# A two-helix minibinder on the helical face of an archaeal ArsR regulator

## The target surface and the starting design

The binder covers a long, mostly helical surface of an ArsR family transcriptional regulator from a Nitrososphaeria archaeon. One end of this surface is rich in lysine and arginine, while the middle and the far end present leucine, isoleucine, valine and methionine among polar side chains. All structures and binding outcomes described here are computed by a model, and none is measured.

Target sequence: MPKGYSEPLILKTLLNAPLTVSQIERKTRIKKPTIYLSVNRLRRKGLIKAGRERRNKRWMLTQKGRIAAKNRILGERIVSRMINQLRKALSLGISMREIERMVLSKK

Starting design, a minibinder of 79 residues: DLASLLRAQLRAARAIIRLQRQLDAAYDRMEDGESDEADAEVDDILSKLQDNNAIAYTIRGEFGEALRRLARRRRRRRR

Computed backbone of the complex, before any changes:
């Protein structure tokens, strides 16, 4: 798991619904000890909060957490769309060299 | 033209990535507690992200049209 990957993935996962640690583990494949550390850091940042359950509490996004999660998803979508447009350009016969020239051309 | 749209799209994407890193750093500083200054910083970064996302979305559409026009021109030359 890359350094710093767990927190963004947990935030995105919680956007769909409040989840217990076991549910987060199942959806993210992040191991429970790492989830506990990440959840504590996210809580201290004000991005998630615990539900009212006495046991197996569900973690949920705060308003700040929801904004952070949506921003991550939007950024990923923009990058993915750009990659797909470059792939389409290549499939239409625009060479990688031509694309590089476009990027490096002077004003 | 296509080169200008590509450059603008890459500029917007780089700005978004930079602002996301700044936002992460701002949230990391909030581990020490909330403040009005930290909240204002986050709000400013989020506003700039919204602006760049809107720009990127618009350019995506224009770039796609430019590519379709280029593809039609190349097909006519190959008939």
């Amino acid at each position: 798991m890359p350094k710093g990957y767990s927190e963004p993935l947990i935030l995105k996962t919680l956007l769909n619904a409040p989840l217990t640690v076991s549910q987060i583990e199942r959806k993210t494949r992040i191991k429970k000890p790492t989830i506990y550390l990440s959840v504590n850091r996210l809580r201290r940042k004000g991005l998630i909060k615990a539900g009212r359950e006495r046991r197996n509490k569900r973690w949920m996004l705060t308003q700040k957490g929801r904004i952070a999660a949506k921003n991550r998803i939007l950024g990923e979508r923009i990058v993915s769309r750009m990659i797909n447009q470059l792939r389409k350009a290549l499939s239409l016969g625009i060479s990688m060299r031509e694309i590089e020239r476009m990027v490096l051309s002077k004003k | 033209d296509l080169a200008s749209l590509l450059r603008a799209q890459l500029r917007a994407a780089r700005a978004i990535i930079r602002l996301q890193r700044q936002l992460d750093a701002a949230y990391d500083r909030m581990e020490d507690g909330e403040s009005d200054e930290a909240d204002a910083e986050v709000d400013d970064i989020l506003s700039k992200l919204q602006d760049n996302n809107a720009i990127a979305y618009t350019i995506r559409g224009e770039f796609g049209e430019a590519l379709r026009r280029l593809a039609r021109r190349r097909r006519r030359r190959r008939r």

The binder's first helix runs from the target's M102 and V103, past M82 and I78, to the basic patch formed by R41, R44 and K45. Its second helix returns past the target's I67, L74 and Q85 and ends beside L92 and I94. Every mutation is made in the binder, and each mutant is compared with the reference, meaning the best design up to that point.

## The two ends of the interface

Due to M30A, the predicted interaction is undermined. M30, late in the first helix, only grazes the target's R44, K45 and K64, yet with alanine in its place the model finds no reliable placement for the binder. Such faint contacts do not explain the loss. The methionine may support the binder's own structure where the chain turns back, although this is only an inference. The starting design remains the reference.

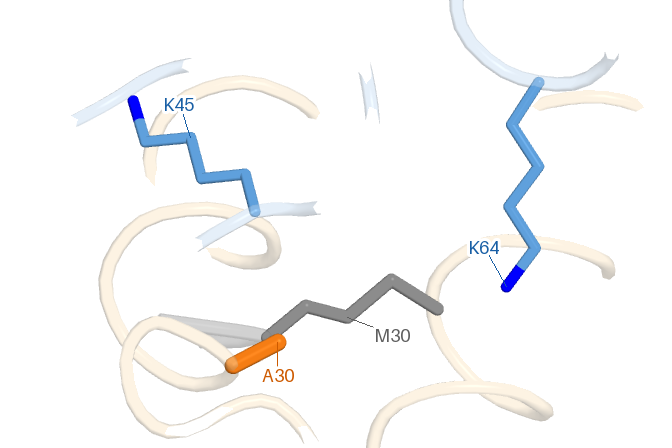
M30A near the target's K45 and K64, with the old side chain in gray, the new one in orange and the target's residues in blue. In every panel, a dashed line is a polar contact in that particular model; the discussion ignores those that don't recur across predictions.

Following A71Y, the modelled complex is about as stable as before. Alanine, near the end of the second helix, rests against the target's L92, and the much larger tyrosine finds only the same partner. Elsewhere, binder L67 gains contact with target Q85, while binder Q20 and R74 lose their hydrogen bonds to the backbone of target N71 and G93, respectively. The ring is accommodated without evident benefit and is not kept.

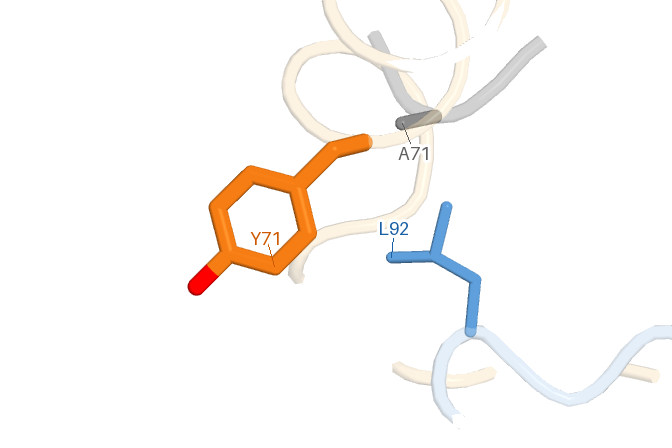
A71Y beside the target's L92.

F63M is examined next, and predicted binding is essentially unaffected by it. Both the aromatic ring and the flexible methionine lie against the target's Q85. Binder L70 and R74 come into contact with target L92, but R74 loses its hydrogen bond to G93, and binder E31 its salt bridge with target R44. Position 63 appears not to need a ring, and the reference stays as it is.

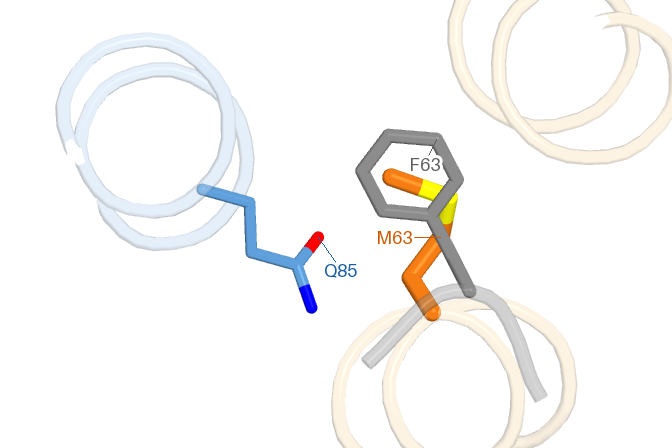
F63M beside the target's Q85.

For R7Q, the prediction is no real change in affinity. The arginine, early in the first helix, donates a hydrogen bond to the backbone of the target's S105. The shorter glutamine bonds to the backbone of M102 instead and leans against that residue, while the distant bridge between binder E31 and target R44 lapses. The positive charge seems dispensable here, but removing it brings no advantage, so R7 stays.

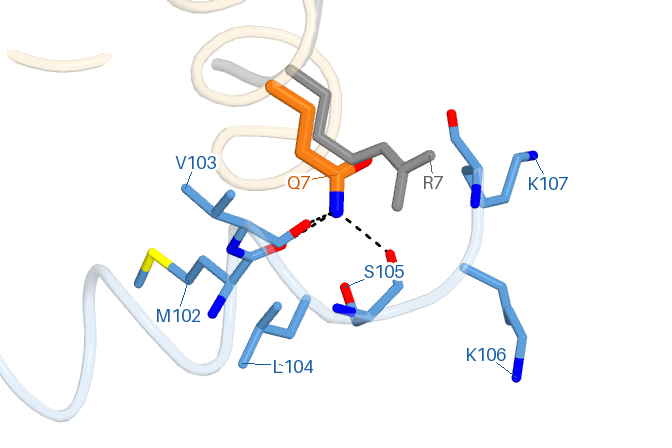
R7Q alongside the target's residues M102 to K107.

With A71M, computed binding holds steady against the reference. Methionine meets the target's L92 just as alanine does, and binder R74 again gives up its hydrogen bond to the backbone of G93. Taken with the tyrosine mutant, this suggests that position 71 lies at an open edge, where extra bulk finds little more to cover. The alanine is retained.

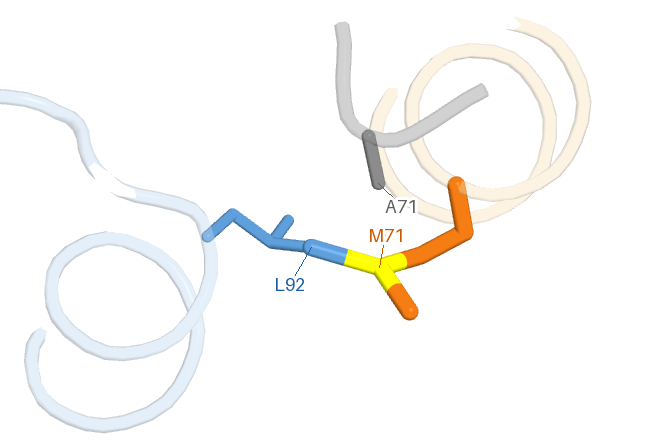
A71M beside the target's L92.

## Along the first helix

Due to L10K, the interaction is predicted to weaken. L10 sits against the target's M82 and V103, and the lysine mutant cannot be placed on the target with any confidence. The likely cause is the cost of bringing a charged amine into a nonpolar site, where it would shed water without finding a compensating partner. The mutation is discarded.

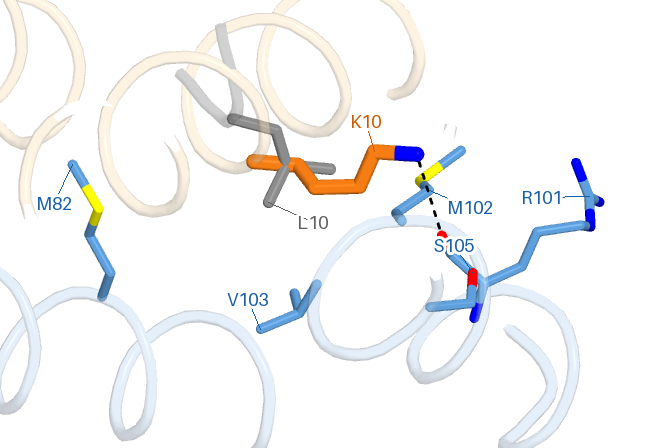
L10K among the target's M82, R101, M102, V103 and S105.

Following A3R, the complex is expected to be equally stable. The alanine touches the target's M102, whereas the arginine settles on no persistent partner. Binder L67 picks up target Q85, and both the E31 bridge to target R44 and the R74 hydrogen bond to target G93 disappear. The long side chain probably stays mobile in solvent in this mutant, and the reference is unchanged.

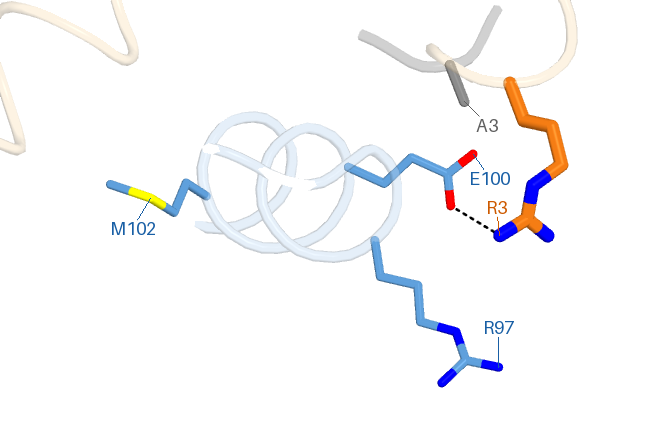
A3R with the target's R97, E100 and M102.

Here L23I is examined, and modelled binding is little affected by it. Neither leucine nor isoleucine at this position in the first helix keeps a lasting contact with the target. The only addition is indirect, with binder L46 meeting target N71. A neutral result is reasonable for an exchange of isomers that do not engage the target, and leucine stays.

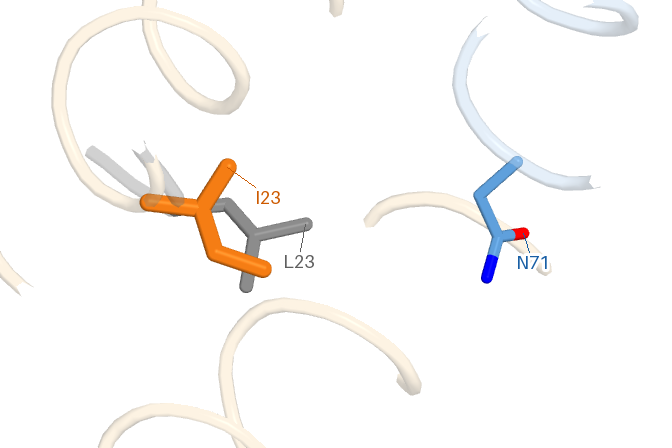
L23I near the target's N71.

For R7E, no appreciable change in affinity is predicted. The glutamate loses arginine's hydrogen bond to the backbone of target S105 and merely brushes M102, while at the other end of the helix binder D32 forms a salt bridge with target R44. Positive, neutral and negative side chains thus fare alike at position 7, which suggests that it contributes little. This mutation is also set aside.

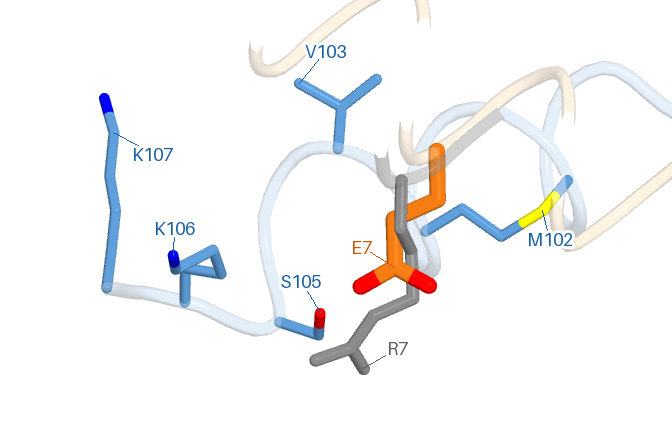
R7E with the target's M102, V103, S105, K106 and K107.

With E31D, predicted binding deteriorates relative to the reference. E31, at the end of the first helix, forms salt bridges with the target's R41 and R44 and lies against K45, whereas the aspartate mutant yields no trustworthy arrangement of the complex. Since the charge is conserved, the shorter reach of aspartate, or its poorer fit to a helix, is the more plausible cause. The R44 bridge alone is unlikely to account for it, because other mutants lose that bridge without penalty. The starting design is still the reference.

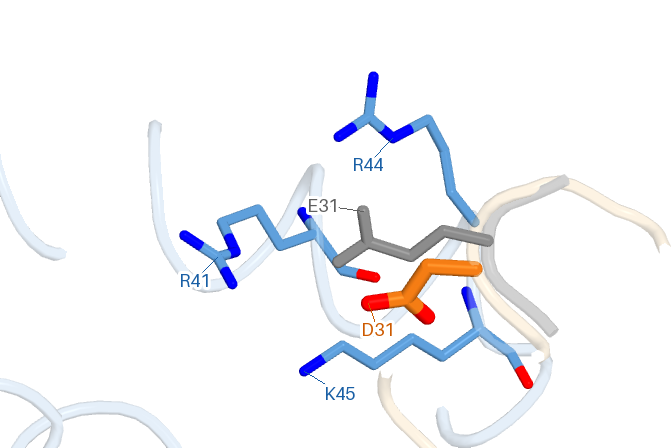
E31D, laid onto the reference's pose, with the target's R41, R44 and K45.

## The inner face of the second helix

Due to N53H, the predicted interaction is reinforced. Asparagine and histidine, midway along the second helix, both lie against the target's L74 and I78, so the gain does not come from a new partner. The flat imidazole ring may cover these aliphatic side chains better than a small, strongly polar amide does. The N53H mutant becomes the reference.

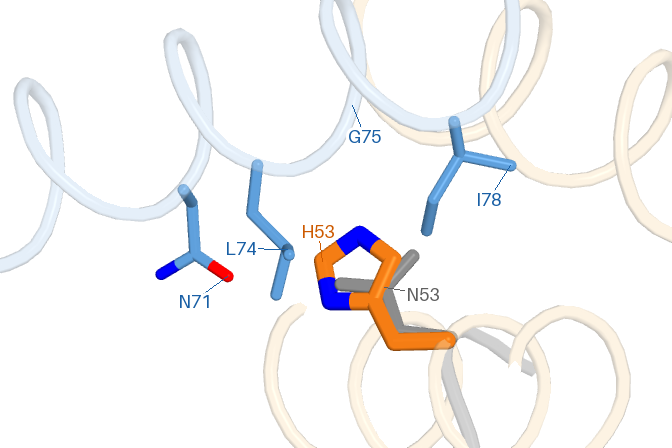
N53H with the target's N71, L74, G75 and I78.

Following F63L, the modelled complex is more stable. Leucine keeps phenylalanine's contact with the target's Q85. Elsewhere, binder R7 comes to rest on target M102, binder L70 and R74 meet target L92, and R74 loses its hydrogen bond to G93. A compact, branched side chain may let the helix seat more closely. However, methionine produces the same L92 contacts without a predicted gain, albeit before N53H is present, so those contacts are not a sufficient explanation. The reference is now N53H/F63L.

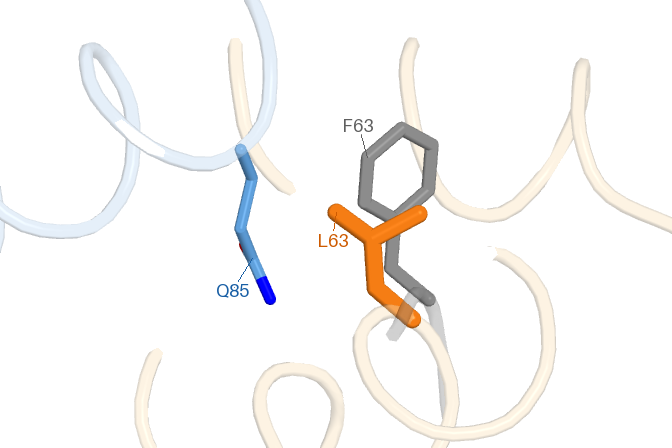
F63L beside the target's Q85.

Here L70K is examined, and computed binding is largely unaffected by it. The leucine touches the target's L92 and I94, and lysine retains only I94. Near the end of the helix, lysine can presumably lay its hydrocarbon stem on the target while leaving its charge in water, an option that position 10 seems not to offer. The mutation is not carried forward.

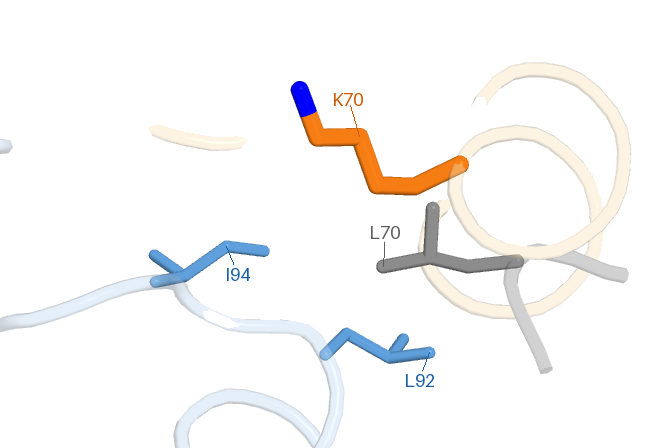
L70K with the target's L92 and I94.

## The first helix opposite the target's M102 and L47

For A3R, now introduced into N53H/F63L, the prediction is a gain of affinity. In this reference the alanine scarcely reaches the target's M102, whereas arginine lies along M102 and forms a salt bridge with the target's E98. The same mutation is neutral in the starting design, where it finds no stable partner. The changes in the second helix may shift the binder enough to bring E98 within reach, though their separate roles are not resolved. A3R/N53H/F63L becomes the reference.

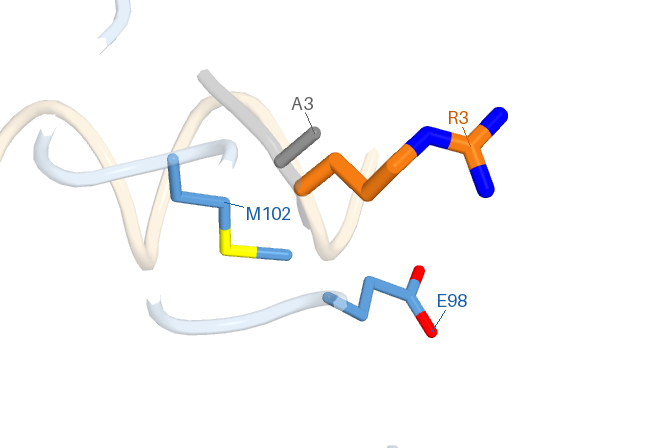
A3R with the target's E98 and M102.

With Y27F, predicted binding falls below that of the reference. Tyrosine rests on the target's L47 and A68, and phenylalanine keeps both and adds K64. Binder H53 also gains target N71, and binder D28 is no longer close to the like charge of target E7. These changes look harmless or favorable and do not explain the result. The hydroxyl may suit the polar surroundings of this site, although no hydrogen bond from it to the target is seen. Y27 is retained.

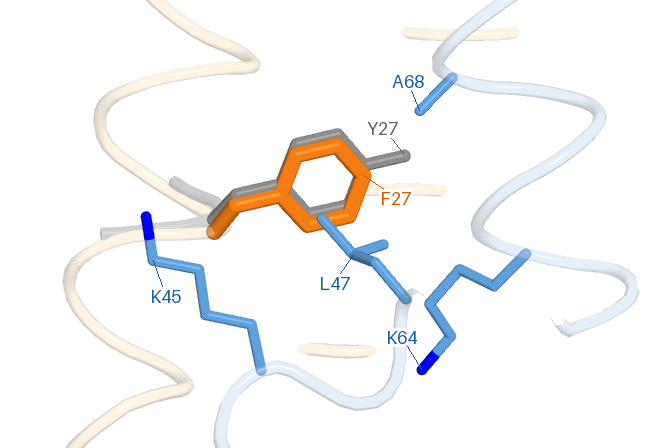
Y27F with the target's K45, L47, K64 and A68.

Due to L10I, the interaction is predicted to strengthen. In the current reference, leucine contacts the target's M82, L86, M102 and V103, and isoleucine keeps all of these except M82. The gain therefore does not come from additional partners, and may reflect a better fit of the β-branched side chain. Together with the lysine mutant, it points to a nonpolar site that is sensitive to shape. L10I is added to the reference.

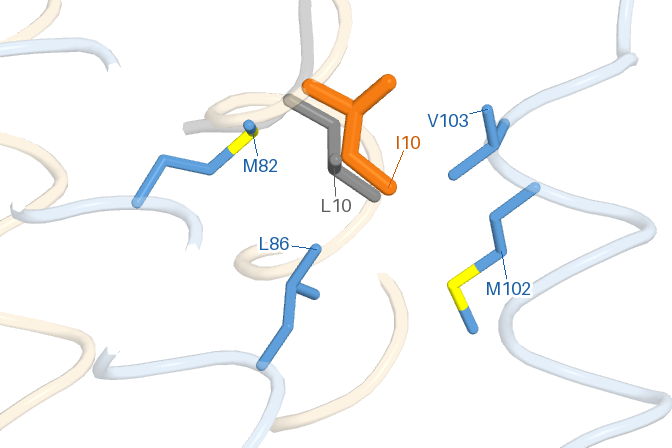
L10I with the target's M82, L86, M102 and V103.

Following R14L, the complex is expected to be about equally stable. R14, a turn beyond position 10, lies against the target's V103 and donates hydrogen bonds to the backbone of V103 and S105. Leucine cannot make these bonds and has only a glancing contact with V103. The bonds may offer little net benefit because water can satisfy the same groups. The arginine stays.

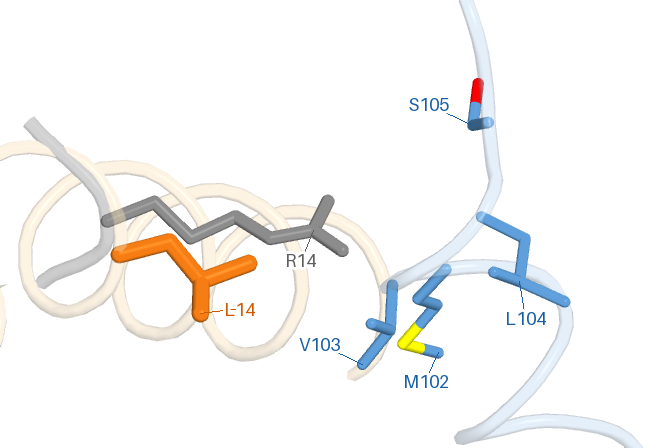
R14L alongside the target's M102, V103, L104 and S105.

## The assembled interface

The best design overall is A3R/L10I/N53H/F63L. Its predicted binding is far better than that of the starting design, and its interface is modelled with confidence.

Final sequence: DLRSLLRAQIRAARAIIRLQRQLDAAYDRMEDGESDEADAEVDDILSKLQDNHAIAYTIRGELGEALRRLARRRRRRRR

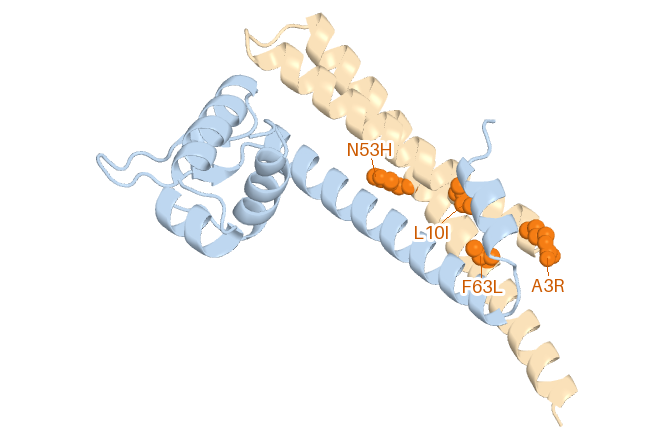
The whole final complex, with the target in pale blue, the binder in pale orange and the side chains that differ from the starting design as orange spheres.

## What the target asks of a binder

Along the nonpolar stretch of the target, the predictions favor side chains of well-matched shape. These are isoleucine at binder position 10 against the target's L86, M102 and V103, histidine at 53 over L74 and I78, and leucine at 63 beside Q85. Arginine at 3 is favored when it can reach the target's E98, which appears to depend on the rest of the design.

At the basic end, the predictions favor keeping binder M30, Y27 with its hydroxyl, and the full length of E31. In the final model, binder D24, D28 and D32 pair with the target's R72, K45 and R44, respectively, and binder E34 and D39 with K64, although none of these acidic residues is tested by mutation.

Binder positions 7, 14, 23, 70 and 71 tolerate the replacements tried without a predicted gain, so neither backbone hydrogen bonds at the rim nor added bulk beside the target's L92 seems decisive. The changes the predictions disfavor are a lysine in the nonpolar site at position 10 and the trimming of side chains at 27, 30 and 31, even by a single hydroxyl at 27 or a single methylene at 31.